User: The target is the organic solvent tolerance-like N-terminal domain-containing protein from Lentisphaera.

Target sequence: MRFSFLLIIFIFSAQAETQLKIKNARYSEVDETGFKKMDLIADEARLYGQDIKLANYTLNIYQKKGTPVVVKSPSCFYDQSTQKIKSTEKVNITFNEGKIDGVGYDVAVNQQNIRIRSQVKAVFKVSKEEKKK

Starting minibinder: DEWIYLEFEFPARRDDDDEDDGPEFVQPDAGRSLEETRDALRFLLAAAERNPSLGWFRNFLERADRAVEEQLRRLQ

Computed backbone of the complex, before any changes:
Amino acid sequence: MRFSFLLIIFIFSAQAETQLKIKNARYSEVDETGFKKMDLIADEARLYGQDIKLANYTLNIYQKKGTPVVVKSPSCFYDQSTQKIKSTEKVNITFNEGKIDGVGYDVAVNQQNIRIRSQVKAVFKVSKEEKKK
Amino acid sequence: DEWIYLEFEFPARRDDDDEDDGPEFVQPDAGRSLEETRDALRFLLAAAERNPSLGWFRNFLERADRAVEEQLRRLQ
Repeated sequence: MRFSFLLIIFIFSAQAETQLKIKNARYSEVDETGFKKMDLIADEARLYGQDIKLANYTLNIYQKKGTPVVVKSPSCFYDQSTQKIKSTEKVNITFNEGKIDGVGYDVAVNQQNIRIRSQVKAVFKVSKEEKKK
Repeated sequence: DEWIYLEFEFPARRDDDDEDDGPEFVQPDAGRSLEETRDALRFLLAAAERNPSLGWFRNFLERADRAVEEQLRRLQ
């Protein structure tokens, strides 16, 4: 009989339930086919039960057909159960077809929707290929 | 490539709701008419049905289109 495996159980229990603080946090999500649909990279993550506070983070949203959507912000709250991000901070969003800056935002990953509440400044790159008549 | 610059003014706090206030006003890019801006928004909305990256902003683009349409109606 060995004592070493009891230490592993203690570490797991202590870190999973309280104000766990993770530096240089990385998280990713795959769909049922194994396709990576998002990842999160943050300088710091704090866990409060179902809620995660991210500091200085980048969210990459991947599309099977399309280019990634990249969201950057000083902070947000991420709800693991609903896969929703909410923040009152500034946000910068970049993608192949443009960029958006604003203040206050929500990302609903499962609903594939991003909402920006105020001070929105958006630039879209529009192709005029139909002008070749 | 040609760029569409869309700037929304957020209204002053006239009501106390936390309701989603969408754009009230679309400021066209310099040298672009309001009608050209509407045409570009409608192109982007159509592209959003085919392009998943743009699809994430469909609601945003729909609100901007409604704002531009209202602005155009007021000019007639």

Advisor: All structures and binding effects discussed here are computed rather than measured.

User: What do A12G and S53T do to the binder?

Advisor: They are expected to enhance affinity, and this variant becomes the reference. In the binder's second helix, T53 keeps serine's hydrogen bond to the target's T67 backbone, adds bonding to Q63 and touches F95, plausibly through its extra methyl group. Loop position 12 makes no steady contact either way, though neither change is tested alone.

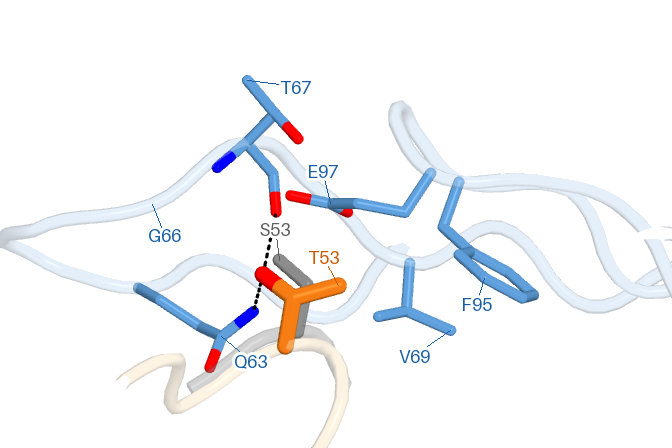
S53T near the target's Q63, T67 and F95, with the old side chain gray, the new one orange and target residues blue. Dashes in these pictures mark polar contacts in a single prediction; the text counts only contacts that most of the models share.

User: What about T53F with F57M, both in the second helix?

Advisor: Predicted affinity decreases sharply, so the reference stays. No reliable bound arrangement emerges, leaving the new contacts unknown. Phenylalanine lacks T53's hydrogen-bonding hydroxyl, and flexible methionine may poorly replace F57's ring against the target's hydrophobic I93, F95, I100 and I114.

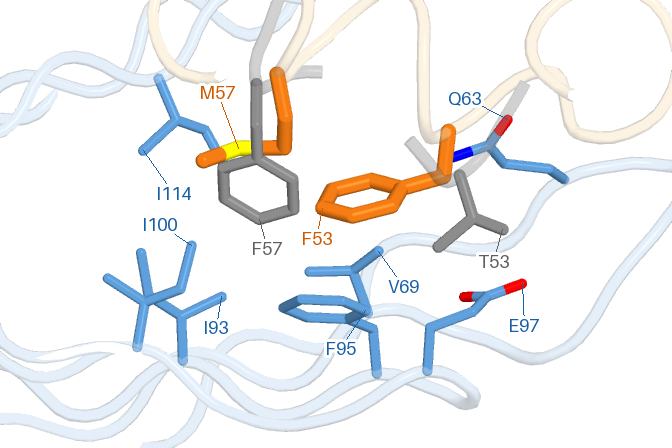
T53F and F57M with the target's Q63, I93, F95, I100 and I114.

User: And I4Y with F25T?

Advisor: This variant comes out ahead in the prediction and is the new reference. On the binder's strand, I4 made a backbone hydrogen bond with the target's F124. Y4 bonds with V126 instead and rests against K128, whose long side chain suits an aromatic ring. The strand pairing thus shifts along the target, which may explain the gain. Loop position 25 has no steady contact before or after.

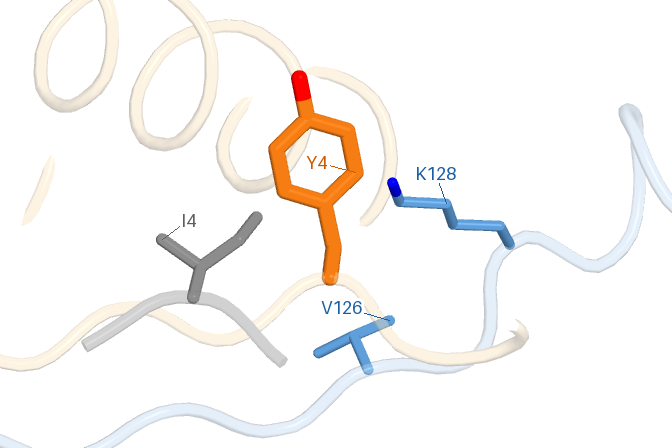
I4Y beside the target's V126 and K128, with the old binder laid onto the new pose.

User: How do L6W and F57L fare?

Advisor: The modelled interaction gets much weaker, and both are dropped. Strand position 6 keeps its backbone bond to the target's F124, and tryptophan adds contact with V126. L57 still touches the target's F95 and I100 but loses I93 and I114, suggesting that leucine underfills this hydrophobic site.

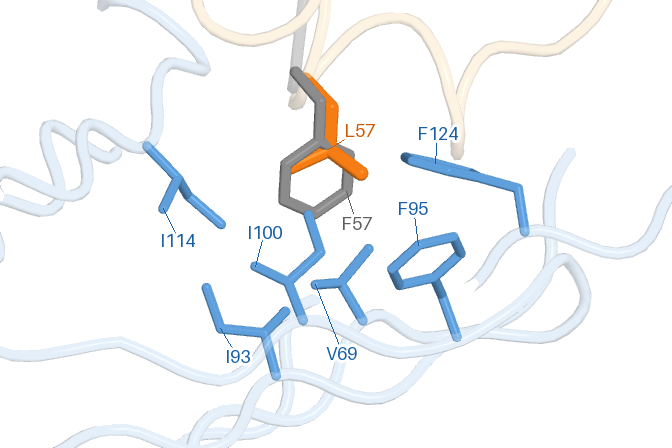
F57L among the target's I93, F95, I100 and I114.

User: What happens with F10E and P52D?

Advisor: The pair is expected to reduce affinity and is not kept. In the loop after the binder's strand, F10 lay against the target's V120 and made backbone bonds with Q119 and V120. E10 still bonds to Q119 and touches S118 but leaves V120, probably a poor partner for a charged group. Position 52, in the second helix, only grazes the target either way.

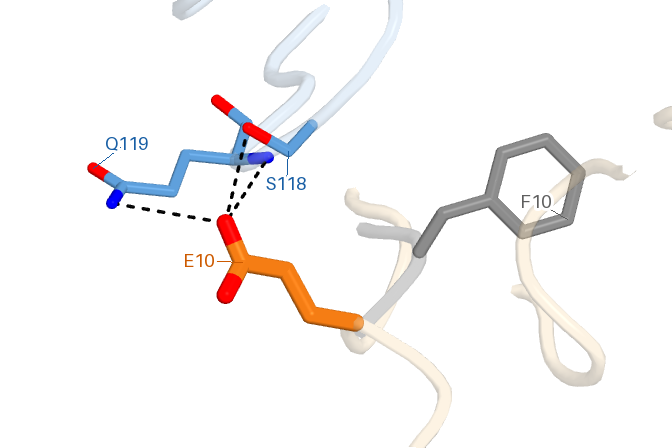
F10E near the target's S118 and Q119, with the old binder laid onto the new pose.

User: Suppose we make E2I and F57W.

Advisor: That is expected to be a far weaker binder, so the reference holds. Near the binder's N-terminus, I2 touches the target's K128 but loses E2's backbone bond to it. W57 meets the same hydrophobic residues as F57, yet the binder's neighbouring W56 and N59 lose hydrogen bonds to the target's I114 and N113. The larger ring may displace the helix.

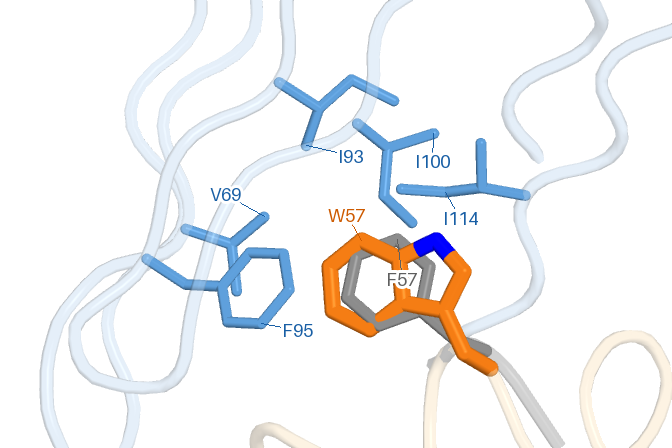
F57W among the target's I93, F95, I100 and I114.

User: What about E2V, Y5L and F60I together?

Advisor: Predicted affinity is about the same, and the reference is unchanged. V2 preserves the backbone bond with the target's K128, while L5 on the strand keeps the target's V123 but loses K125. In the second helix, I60 trades phenylalanine's contacts with the target's I100, V120, A122 and F124 for I116. The contacts don't explain why this costs so little.

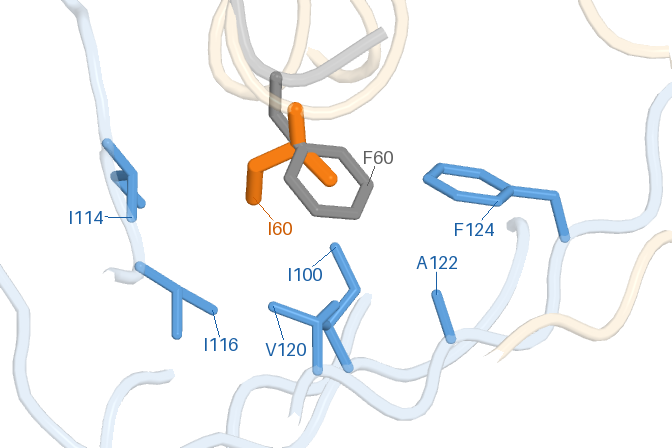
F60I with the target's I100, I116, V120, A122 and F124.

User: And E2F with R63L?

Advisor: This variant comes out behind in the prediction and is set aside. F2 leans on the target's K128 without the former backbone bond. In the binder's second helix, R63 donated hydrogen bonds to the backbone of the target's I116 and R117, which leucine's side chain cannot do, and L63 makes no lasting contact. Either loss could matter.

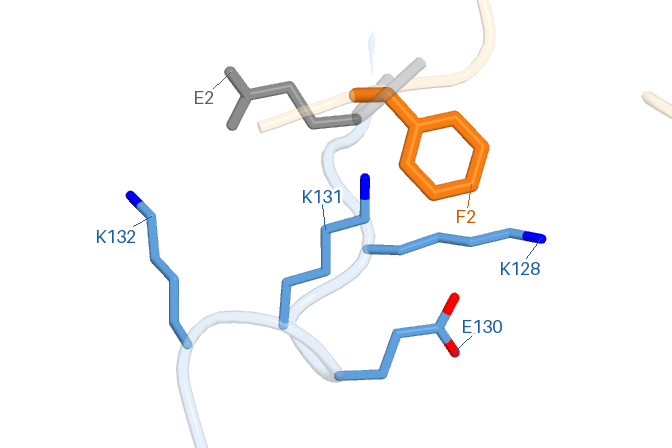
E2F near the target's K128 and E130.

User: What do Y5M, R13E and F43I do?

Advisor: Predicted affinity increases, making this the reference. The binder's loop residue R13 sat near the target's R115, also positive, so glutamate plausibly relieves repulsion, although it only brushes R117 and S118 here. M5 retains contact with the target's V123 and K125. In the first helix, I43 touches the target's V126 as phenylalanine did, and the binder's Y4 and A40 now join it. The credit can't be divided.

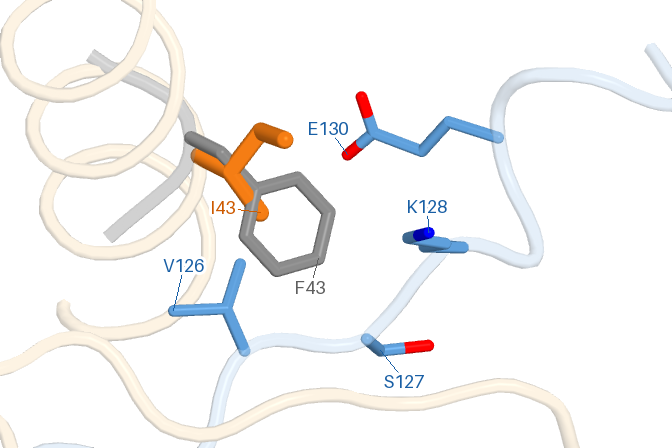
F43I near the target's V126 and K128.

User: How about W3S and F10L?

Advisor: The modelled interaction gets stronger, and both changes enter the reference. On the strand, S3 touches the target's K125 as tryptophan did, so the large ring seems dispensable. L10 stays hydrophobic and keeps both side-chain contact and a backbone bond with the target's V120. The binder's F57 also reaches the target's F124, but the contacts don't clearly account for the gain.

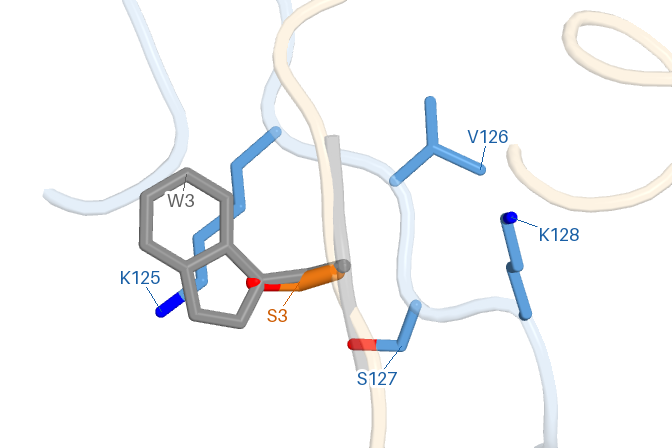
W3S beside the target's K125, V126 and S127.

User: What comes of G12N and L44Y?

Advisor: They are expected to reduce affinity greatly and are discarded. N12 comes closer than glycine did, bonding to the target's Q119 backbone. In the first helix, L44 nestled against the target's F124 and V126, whereas Y44 keeps F124, leaves V126 and reaches E97 and K125. The binder's I43, T53 and L54 lose hydrophobic contacts, suggesting that tyrosine crowds the interface.

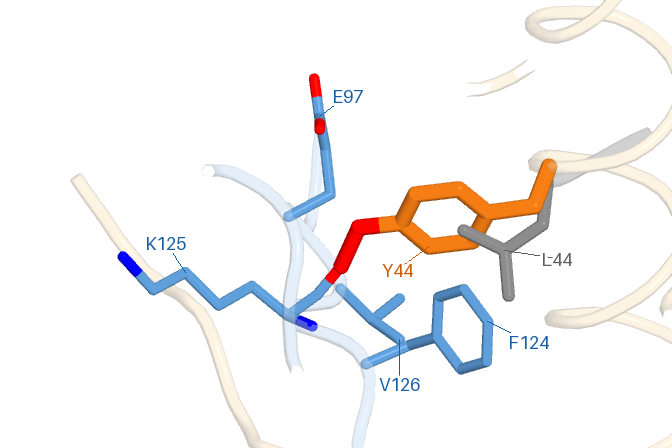
L44Y with the target's E97, F124, K125 and V126.

User: What about P11N, W56M and N59S?

Advisor: The variant comes out roughly level in the prediction and is not adopted. Loop position 11 has no steady contact as either residue. In the second helix, M56 loses tryptophan's hydrogen bond to the target's Q63 but still touches I61, Q112 and I114 and keeps the backbone bond with I114, which may suffice. S59 gives up the hydrogen bond to the target's N113.

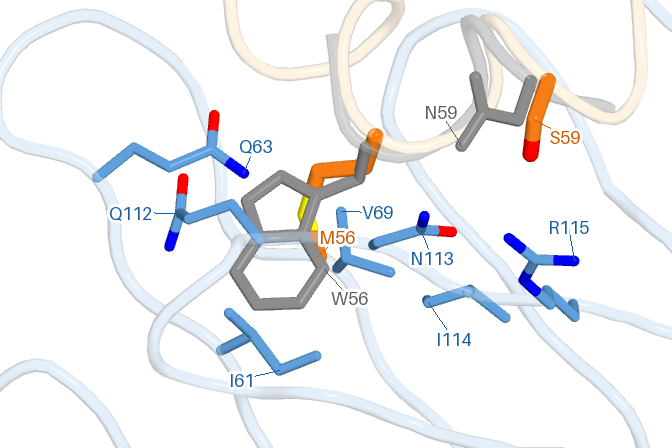
W56M and N59S with the target's I61, Q63, Q112, N113 and I114.

User: And G12Y with E13K, both in the loop?

Advisor: The modelled interaction hardly changes, so the reference remains. Y12, like glycine, only skims the target. In the current reference, E13 forms a salt bridge with the target's R115 and a backbone bond with R117, and K13 exchanges these for contact with S118. Tolerance of lysine casts doubt on charge as the reason for the earlier gain with R13E.

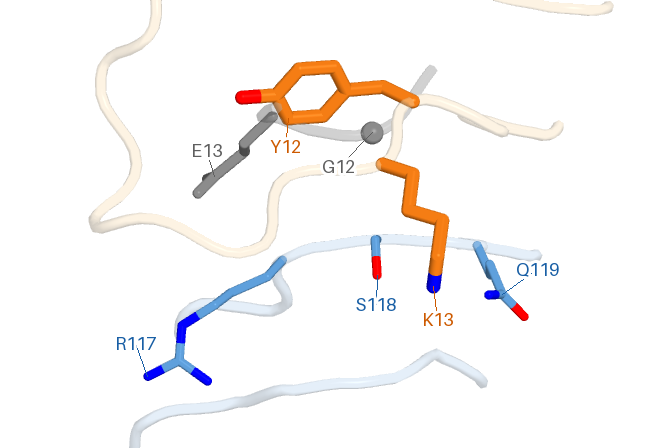
G12Y and E13K near the target's R117, S118 and Q119, with the old binder laid onto the new pose.

User: What do E2A and N59S do?

Advisor: They are expected to leave affinity about unchanged and are not carried forward. A2 keeps the backbone bond with the target's K128, which needs no glutamate side chain. This time S59 retains the hydrogen bond to the target's N113, though with less surrounding contact than asparagine.

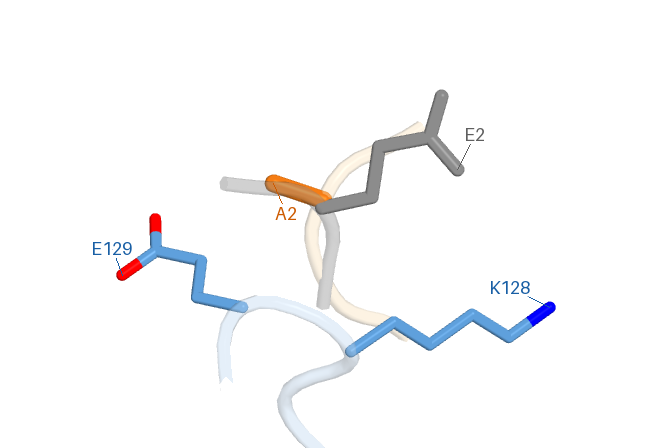
E2A beside the target's K128 and E129.

User: How do G12L and T53S fare?

Advisor: Predicted affinity holds about steady, as does the reference. L12 gains a backbone bond with the target's Q119, while the binder's E13 turns from the target's R115 and R117 toward Q119. S53 loses contact with the target's F95 but still bonds to the T67 backbone, so the hydroxyl may matter more than threonine's methyl.

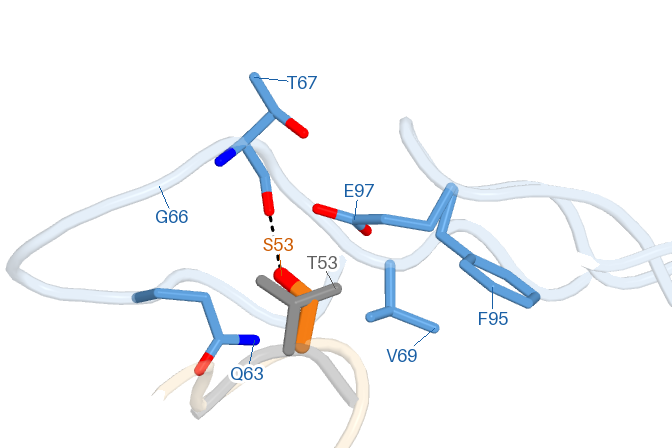
T53S near the target's Q63, T67 and F95.

User: What about E7Y and W56T?

Advisor: This is expected to be a similarly strong binder, and the reference stands. On the strand, Y7 adds the target's K121 to the existing V123 contact. T56 loses the target's I61, Q63 and V109 but still touches Q112, N113 and I114 and keeps the backbone bond with I114. Again, tryptophan's bulk appears optional.

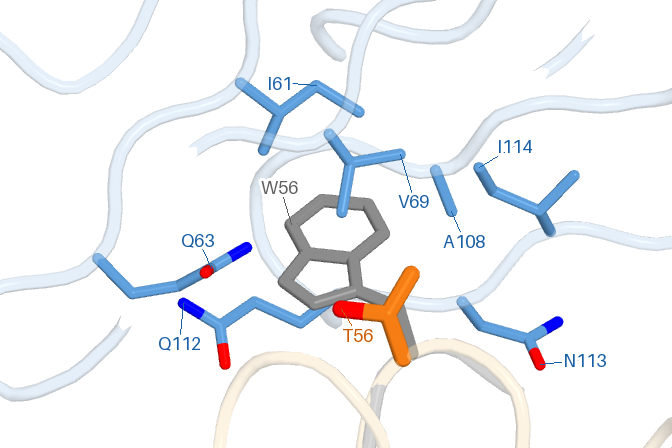
W56T with the target's I61, Q63, Q112, N113 and I114.

User: And E2P, F57T and N59D?

Advisor: The variant falls far behind in the prediction and is dropped. P2 keeps the backbone bond with the target's K128, while D59 loses the hydrogen bond to N113. Small, polar T57 retains the target's F124 but abandons V69, I93, F95, I100 and I114. Emptying that hydrophobic site is the likeliest cause, since every variant replacing F57 does badly, though each also carries other changes.

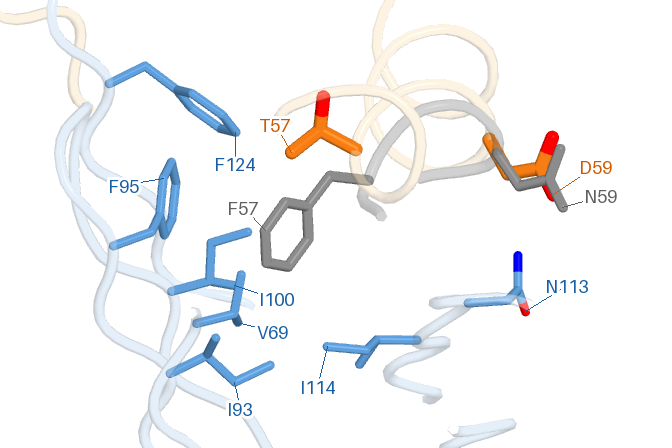
F57T and N59D with the target's V69, I93, F95, I100, N113, I114 and F124.

User: Which design is best overall?

Advisor: The reference established with W3S and F10L is expected to be a much stronger binder than the start, with a confidently modelled interface. It also carries I4Y, Y5M, A12G, R13E, F25T, F43I and S53T.

Final sequence: DESYMLEFELPGERDDDDEDDGPETVQPDAGRSLEETRDALRILLAAAERNPTLGWFRNFLERADRAVEEQLRRLQ

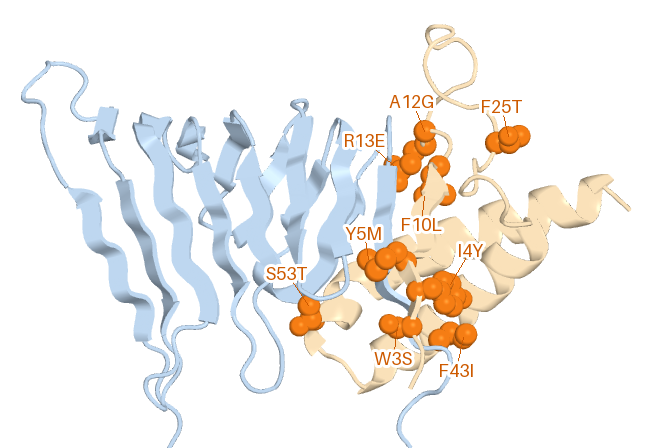
The final complex, with the target pale blue, the binder pale orange and side chains that differ from the start as orange spheres.

User: What does this target want from a binder?

Advisor: The predictions favor backbone pairing with the target's V120 to K128, supported by helices covering its hydrophobic surface. Binder positions 2, 4, 6, 8 and 10 supply that pairing, with tyrosine at 4 and a hydrophobic residue at 10 preferred.

In the helices, they favor phenylalanine at binder position 57, against the target's I93, F95, I100 and I114, and leucine at 44, against F124 and V126. A small hydroxyl-bearing residue at 53 and arginine at 63 supply hydrogen bonds to the target's backbone. Binder positions 3, 5, 7, 12, 13, 56, 59 and 60 tolerate the alternatives seen in at least some combinations.

Since changes come in groups, the warnings are inferences: avoid replacing the binder's F57, putting aromatic rings at 44 or 53, placing glutamate at 10, or losing the hydrogen bonds at 2 and 63.